Sixteen questions for a two-helix binder and its bacterial target

What is the target, and how does the starting design sit on it? The target is a cytoplasmic protein from the Bacillus cereus group, possibly one domain of it, and its binding surface is mostly helical. The binder is a 65-residue miniprotein. No laboratory measurement backs any of this: the structures are computed, and so is every verdict on binding.

Target sequence: MTETIKWIPIEITYKGEQEVEEFKKTIELFNAKKKERASLVEKFKGIQMFMVKKMFDYNGLRDAKSNMALDVYINDYTKNCDVKDIWIMQESMKDLMNTKIDMKRLETEIDALQDKIIKHGWMRYL
Starting design: MSDKEKKAMEFIEKKYGHEIDDLVDLIIEEFRKDNDIDDDDEDKLKENARKALIRMMARFYLRNN

Structure prediction before any mutation:
Amino acid sequence: MTETIKWIPIEITYKGEQEVEEFKKTIELFNAKKKERASLVEKFKGIQMFMVKKMFDYNGLRDAKSNMALDVYINDYTKNCDVKDIWIMQESMKDLMNTKIDMKRLETEIDALQDKIIKHGWMRYL
Amino acid sequence: MSDKEKKAMEFIEKKYGHEIDDLVDLIIEEFRKDNDIDDDDEDKLKENARKALIRMMARFYLRNN
């Protein structure tokens, strides 16, 4: 953004335009990655709630007063599960883990871009 | 319980333990919508939910591997 710059020597203007363009691209990437991470956070929560609503009934888990009773409950649940639901639950856990990994990667990338932005902003006002 | 199943449960707990703990907390909160759960019942319910999740996931893992 060069519209506020009224007087700059030609060499400084050329380097200034390159630096402004790099800064502009960095800000765009920073904002895009923040938006991507926020979307993944919502996806992560959605996967969690999907899994929660598909699992176990309150009475079954509450009424299992012993490890043997719990084993009977789990055996009956897993024996009567639809094969499609079993596959979906396994894929959902994998998705949850992959989403968490991507969120952590993006957090690191966002932090690095933030540090770059701070350095360029600070240098501009020296 | 078989050695094969026991090893699968250990693998599931090691790989997914934190996610399972988070899901257990959410399961209890979902149950609270329709049920009055006191602190003593909550601890037992969490323990049962955790055991059930780990065992169920171990069994699904063994079916596919």

Two helices of the binder make nearly all the contact. On helix 1, Y16 and E19 lie near the target's M93, L96, M97 and K100, L23 and L26 meet Q48, M51 and V52, and F31 reaches D57, Y58 and L61. On helix 2, M56 and F60 cover a patch that includes M55, F56, Y77, T78 and I86. Polar contacts lie among these: E19 pairs with K100, R55 pairs with D71, and N64 hydrogen-bonds to Q90. Each trial below makes one or two swaps in the reference, the best design so far. A swap is carried forward only if the new binder is predicted to be better.

1. N35 lies in the loop after helix 1 and rests against the target's Y58. Is the binder with N35H predicted to be weaker or stronger? Neither; the two are expected to bind about equally, and the starting design stays the reference. H35 still rests against Y58. Since both side chains are polar and keep the same neighbor, the swap probably changes little that matters.

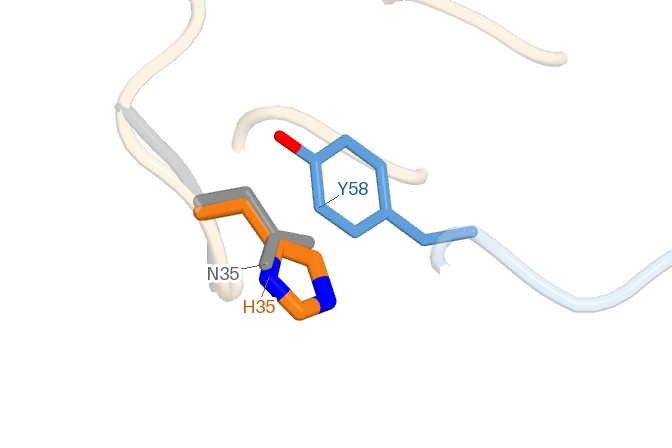
Close-up of N35H with the target's Y58; the old side chain is gray, the new one orange and the target's residues blue. Only one of the repeated predictions is pictured each time, with dashes for its possible hydrogen bonds; some don't hold up in repeat predictions, and the text doesn't count them.

2. R63, near the end of helix 2, hydrogen-bonds through its side chain to the backbone of the target's T78 and touches I86. In short, what is the expected effect of R63K on binding? Expected to have next to no effect, so the reference is unchanged. K63 makes only faint contact with T78 and I86. The positive charge is kept, and the lost hydrogen bond seems to have been worth little in the prediction.

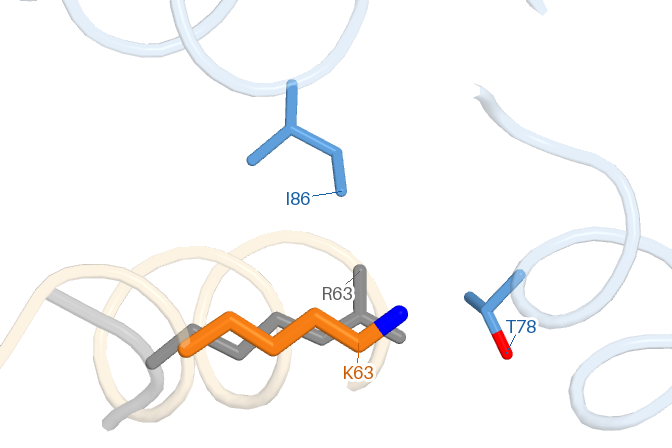
Close-up of R63K with the target's T78 and I86.

3. E19, on helix 1, touches the target's L96 and M97 and forms a salt bridge with K100. True or false: with E19V, the binder is predicted to bind the target less well than the reference does. False; it is predicted to bind better, and E19V becomes part of the reference. V19 gives up the salt bridge and now touches F44, L96 and K100. Nearby, K15 gains M97, Y16 gains K94 and H18 gains K100. A likely reason is that a nonpolar side chain suits F44 and L96 better than a charged one.

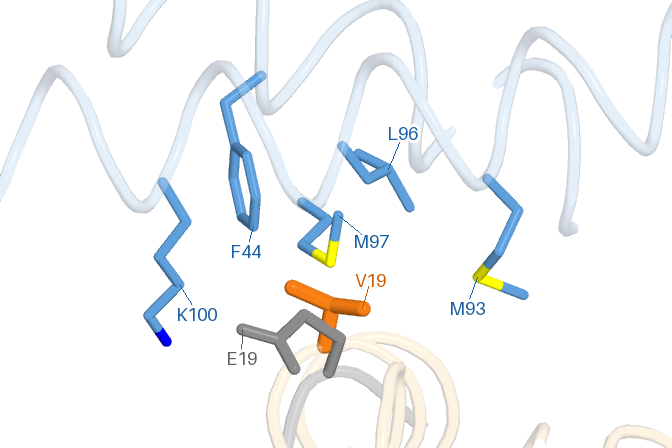
Close-up of E19V with the target's F44, M93, L96, M97 and K100.

4. I27, further along helix 1, sits against the target's V52 and F56. Does I27S improve the predicted affinity of this binder for the target? No, the predicted affinity drops, and the reference keeps I27. S27 still touches V52 and F56 and adds Y58, so the number of neighbors is not the problem. More likely, a small polar side chain offers these nonpolar residues less than isoleucine does. Around it, V19 loses F44 and N35 loses Y58.

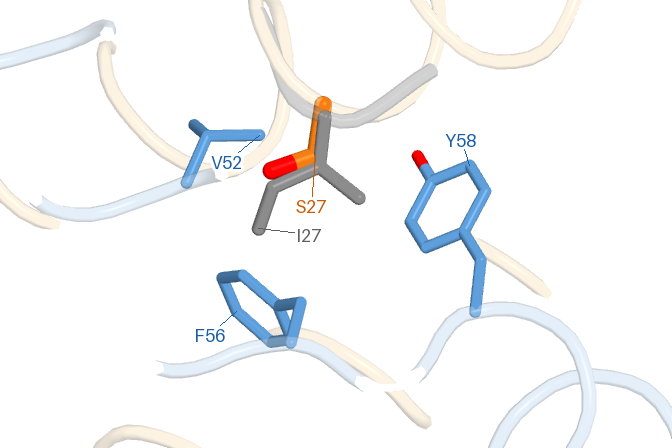
Close-up of I27S with the target's V52, F56 and Y58.

5. Two swaps come together here: N35R in the loop, where N35 touches the target's Y58, and Y61W on helix 2, where Y61 is only faintly in contact with Q90. Is the double swap predicted to make the binder weaker or stronger? Weaker, so the reference stands. R35 forms a side-chain hydrogen bond to the backbone of A64, while W61 is as marginal as Y61 was. The whole binder also shifts: I27 trades V52 for M55, and E30 trades M49 for F56. The contacts do not settle which swap is to blame.

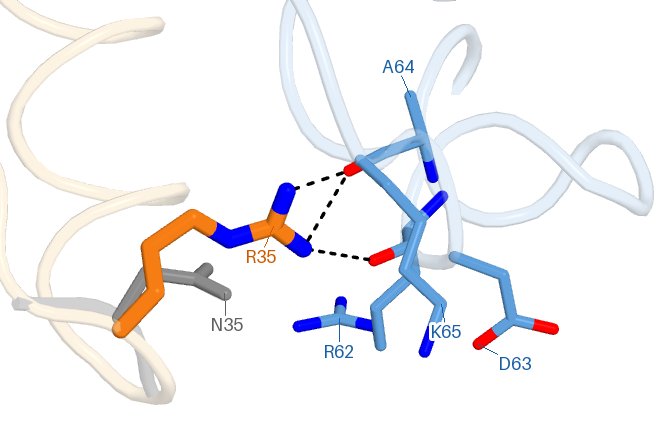
Close-up of N35R with the target's R62, D63, A64 and K65, the old binder laid onto the new pose.

6. L23, midway along helix 1, is surrounded by the target's Q48, M51, M93 and L96. Put briefly, what is the expected effect of L23D on binding? Expected to diminish it greatly, and the reference keeps L23. The model gives no trustworthy placement for the altered binder, so no new contacts can be described. The likely reason is charge: aspartate brings a negative group to a spot where three of the four neighbors are nonpolar.

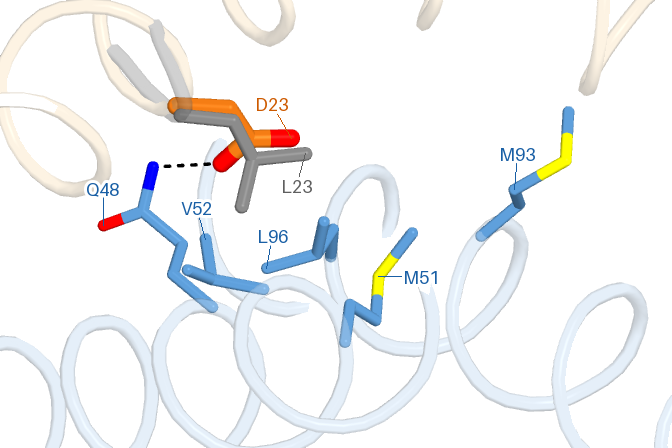
Close-up of L23D with the target's Q48, M51, V52, M93 and L96.

7. L26, one helix position before I27, touches the target's Q48, M49 and V52. True or false: with L26V, the binder is predicted to bind the target less well than the reference does. False; the prediction is for better binding, and L26V joins E19V in the reference. V26 keeps Q48 and V52 but loses M49, while D22 loses F44 and L23 loses M93. The listed contacts therefore do not explain the gain. Perhaps the smaller side chain, still nonpolar, simply fits with less crowding.

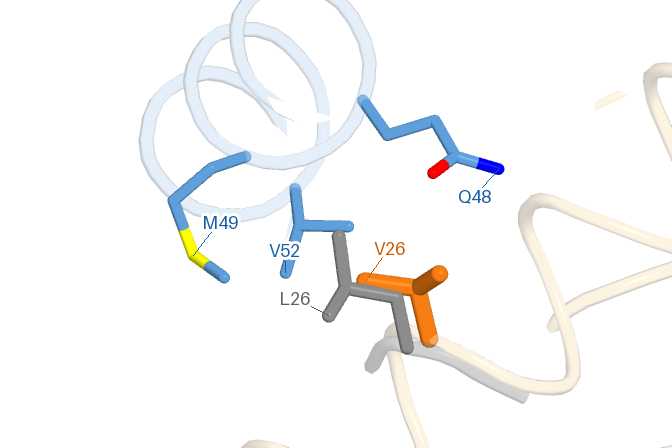
Close-up of L26V with the target's Q48, M49 and V52.

8. F31, near the end of helix 1, touches the target's D57, Y58 and L61. Is F31Y predicted to improve the affinity of this binder for the target? No, the predicted affinity holds steady, and the reference keeps F31. The binder shifts, and Y31 now hydrogen-bonds through its side chain to the backbone of M68 while touching L70 and Y73. Elsewhere I27 gains L70, but L45 loses L61 and R62. The new polar contact may roughly offset what the shift costs.

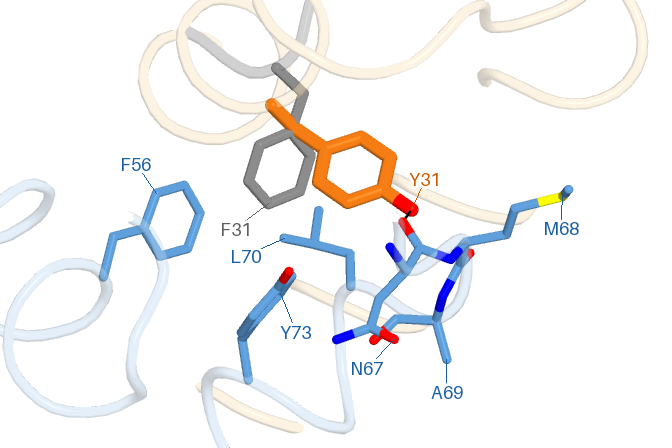
Close-up of F31Y with the target's F56, N67, M68, A69, L70 and Y73, the old binder laid onto the new pose.

9. The same F31, with the same three neighbors, is now exchanged for a flexible, nonaromatic side chain. Is the binder with F31M predicted to be weaker or stronger? Neither; it comes out about level, and F31 stays in the reference. M31 touches Y58 and R62, no longer D57 or L61. Methionine is also nonpolar and fairly large, which may be enough here without an aromatic ring.

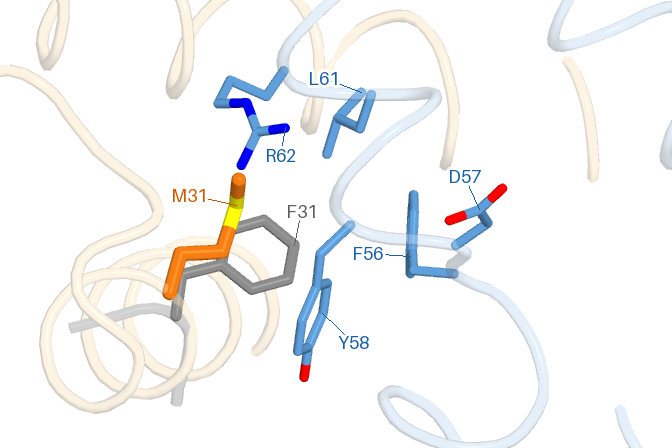
Close-up of F31M with the target's F56, D57, Y58, L61 and R62.

10. Y16, toward the start of helix 1, lies against the target's M93, K94 and M97. What or two, is the expected effect of Y16I on binding? Expected to diminish it, so the reference keeps Y16. I16 holds on to M93 and M97 but loses K94, and V19 loses K100. Isoleucine is smaller and has no aromatic ring, so it probably covers less of this patch.

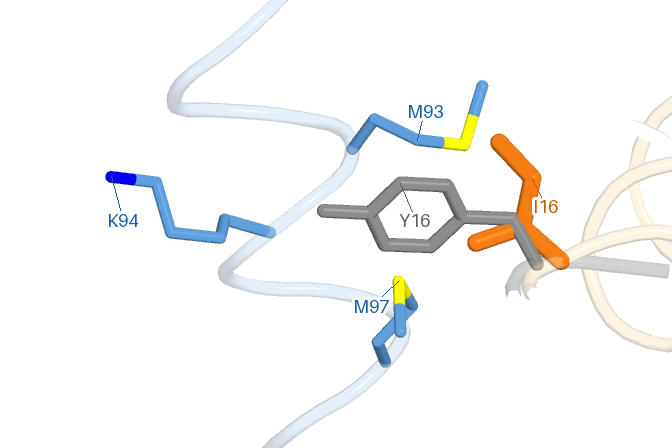
Close-up of Y16I with the target's M93, K94 and M97.

11. Again two swaps arrive together: L23Y, where L23 touches the target's Q48, M51 and V52, and Y61E, where Y61 is barely in contact with Q90. True or false: with both, the binder is predicted to bind the target less well than the reference does. True; it is predicted to bind far less well, and the reference is unchanged. Y23 keeps all three neighbors and adds side-chain hydrogen bonds to the backbone of M51 and V52. E61 remains marginal. Tyrosine's extra bulk and polar group may suit this spot poorly, but the pairing leaves each swap's share unknown.

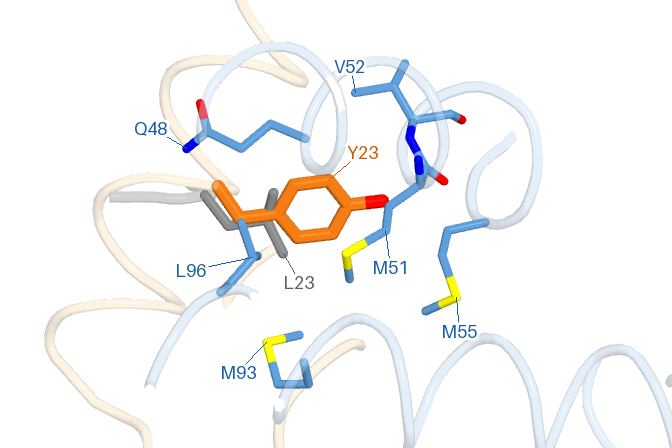
Close-up of L23Y with the target's Q48, M51, V52, M55, M93 and L96.

12. Back at Y16, with M93, K94 and M97 of the target around it, another nonpolar side chain is tried. Does Y16L improve the predicted affinity of this binder for the target? No, the predicted affinity drops, and Y16 stays. L16 touches M93 and M97 but not K94, just as isoleucine does. The shared result suggests that tyrosine's larger aromatic side chain is useful here, and that being nonpolar is not enough.

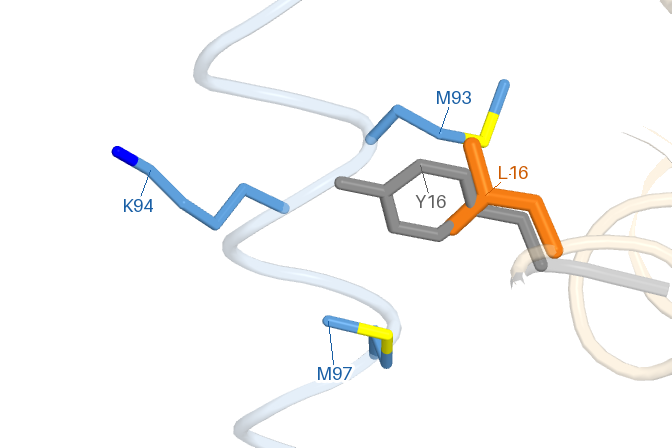
Close-up of Y16L with the target's M93, K94 and M97.

13. N64, close to the end of helix 2, hydrogen-bonds to the target's Q90. Is the binder with N64R predicted to be weaker or stronger? Neither; the two are expected to perform alike, and N64 remains in the reference. R64 gives up the hydrogen bond but touches both I86 and Q90. The longer side chain's added contact may make up for the lost bond.

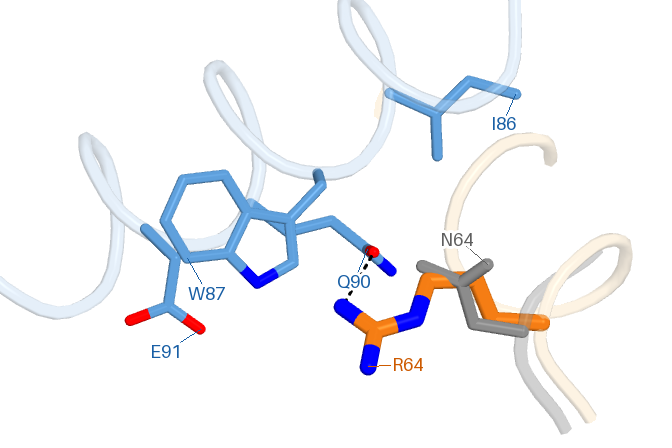
Close-up of N64R with the target's I86, W87, Q90 and E91.

14. K51, on helix 2, touches the target's L70. To give the short answer, what is the expected effect of K51E on binding? Expected to have no real effect, so the reference keeps K51. E51 touches L70 as well. Reversing the charge seems to matter little where the one listed neighbor is uncharged.

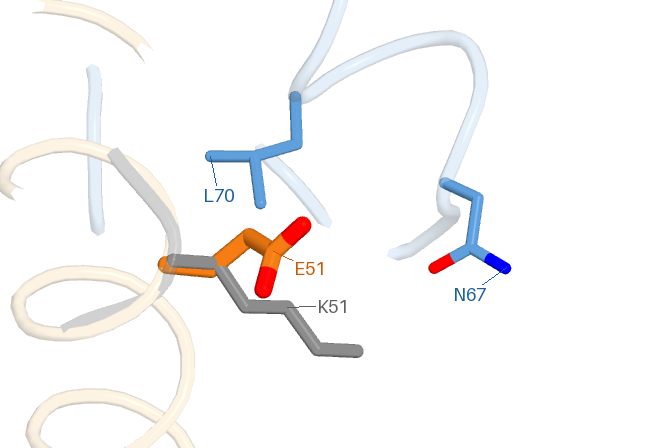
Close-up of K51E with the target's N67 and L70.

15. I27 returns, still against the target's V52 and F56. True or false: with I27E, the binder is predicted to bind the target less well than the reference does. True; weaker binding is predicted, and I27 is kept. E27 touches the same two residues, yet F31 loses D57 and N35 loses Y58. As with serine, the likely trouble is a polar side chain, here a charged one, facing nonpolar neighbors.

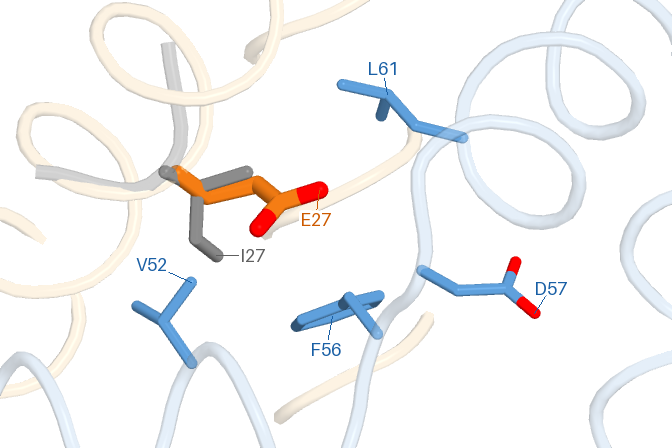
Close-up of I27E with the target's V52, F56, D57 and L61.

16. Two swaps on helix 1 come as a pair: H18S, where H18 only grazes the target's K100, and D34Y, where D34 has no steady contact with the target. Does the pair improve the predicted affinity of this binder? Yes, the predicted affinity improves, and both swaps enter the reference. S18 hydrogen-bonds to K100, and Y34 rests on L61 and R62. The binder shifts as well: I27 and F31 gain L70, while V26 and I27 lose V52. New contacts at both positions may help, but nothing separates their contributions.

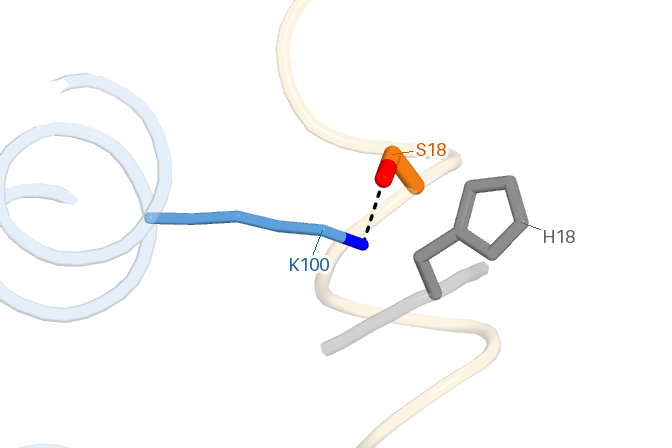
Close-up of H18S with the target's K100.

Which design is the overall best? It is the last reference, carrying H18S, E19V, L26V and D34Y, and it is predicted to bind far better than the starting design.

Final design: MSDKEKKAMEFIEKKYGSVIDDLVDVIIEEFRKYNDIDDDDEDKLKENARKALIRMMARFYLRNN

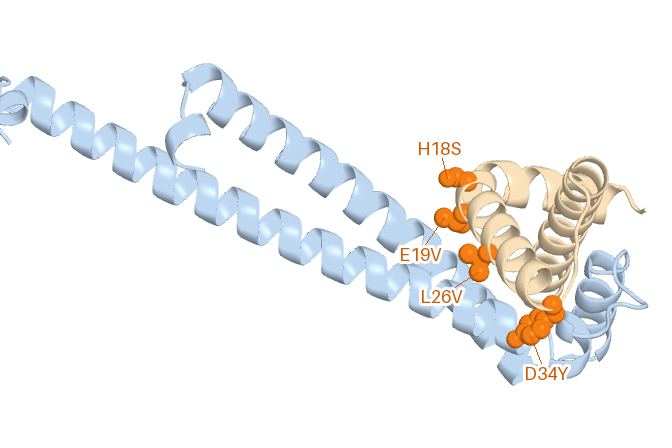
The whole final complex, with the target pale blue, the binder pale orange and the side chains that differ from the start shown as orange spheres.

What, then, does this target want from a binder? The predictions favor a helix 1 that is nonpolar where it faces the target's nonpolar residues. Position 23 looks the most sensitive: leucine is the best side chain tried among Q48, M51 and their neighbors, and aspartate is the one to avoid. Tyrosine there also fared very badly, though only alongside Y61E. Position 27 wants isoleucine rather than serine or glutamate. Position 16 favors tyrosine over isoleucine or leucine beside M93, K94 and M97. Valine is favored over glutamate at 19 and over leucine at 26, although the contacts leave the second preference unexplained.

Other positions are more forgiving. Position 31 accepts phenylalanine, tyrosine or methionine, so a sizable, largely nonpolar side chain seems to suffice. At the edges, N35H, R63K, N64R and K51E change little, so the polar contacts there look replaceable. N35R is less certain, because it was tried only with Y61W, and that pair was predicted to be weaker. Serine at 18 and tyrosine at 34 are worth keeping together, since only the pair has been tested.

On helix 2, M56 and F60 cover much of the surface around M55, Y77, T78 and I86 in the final model. Neither was varied, so keeping them large and nonpolar is a sensible default, not a tested lesson. Above all, the predictions advise against putting a charge among the nonpolar residues at the center of helix 1, and against judging a swap by its number of contacts alone.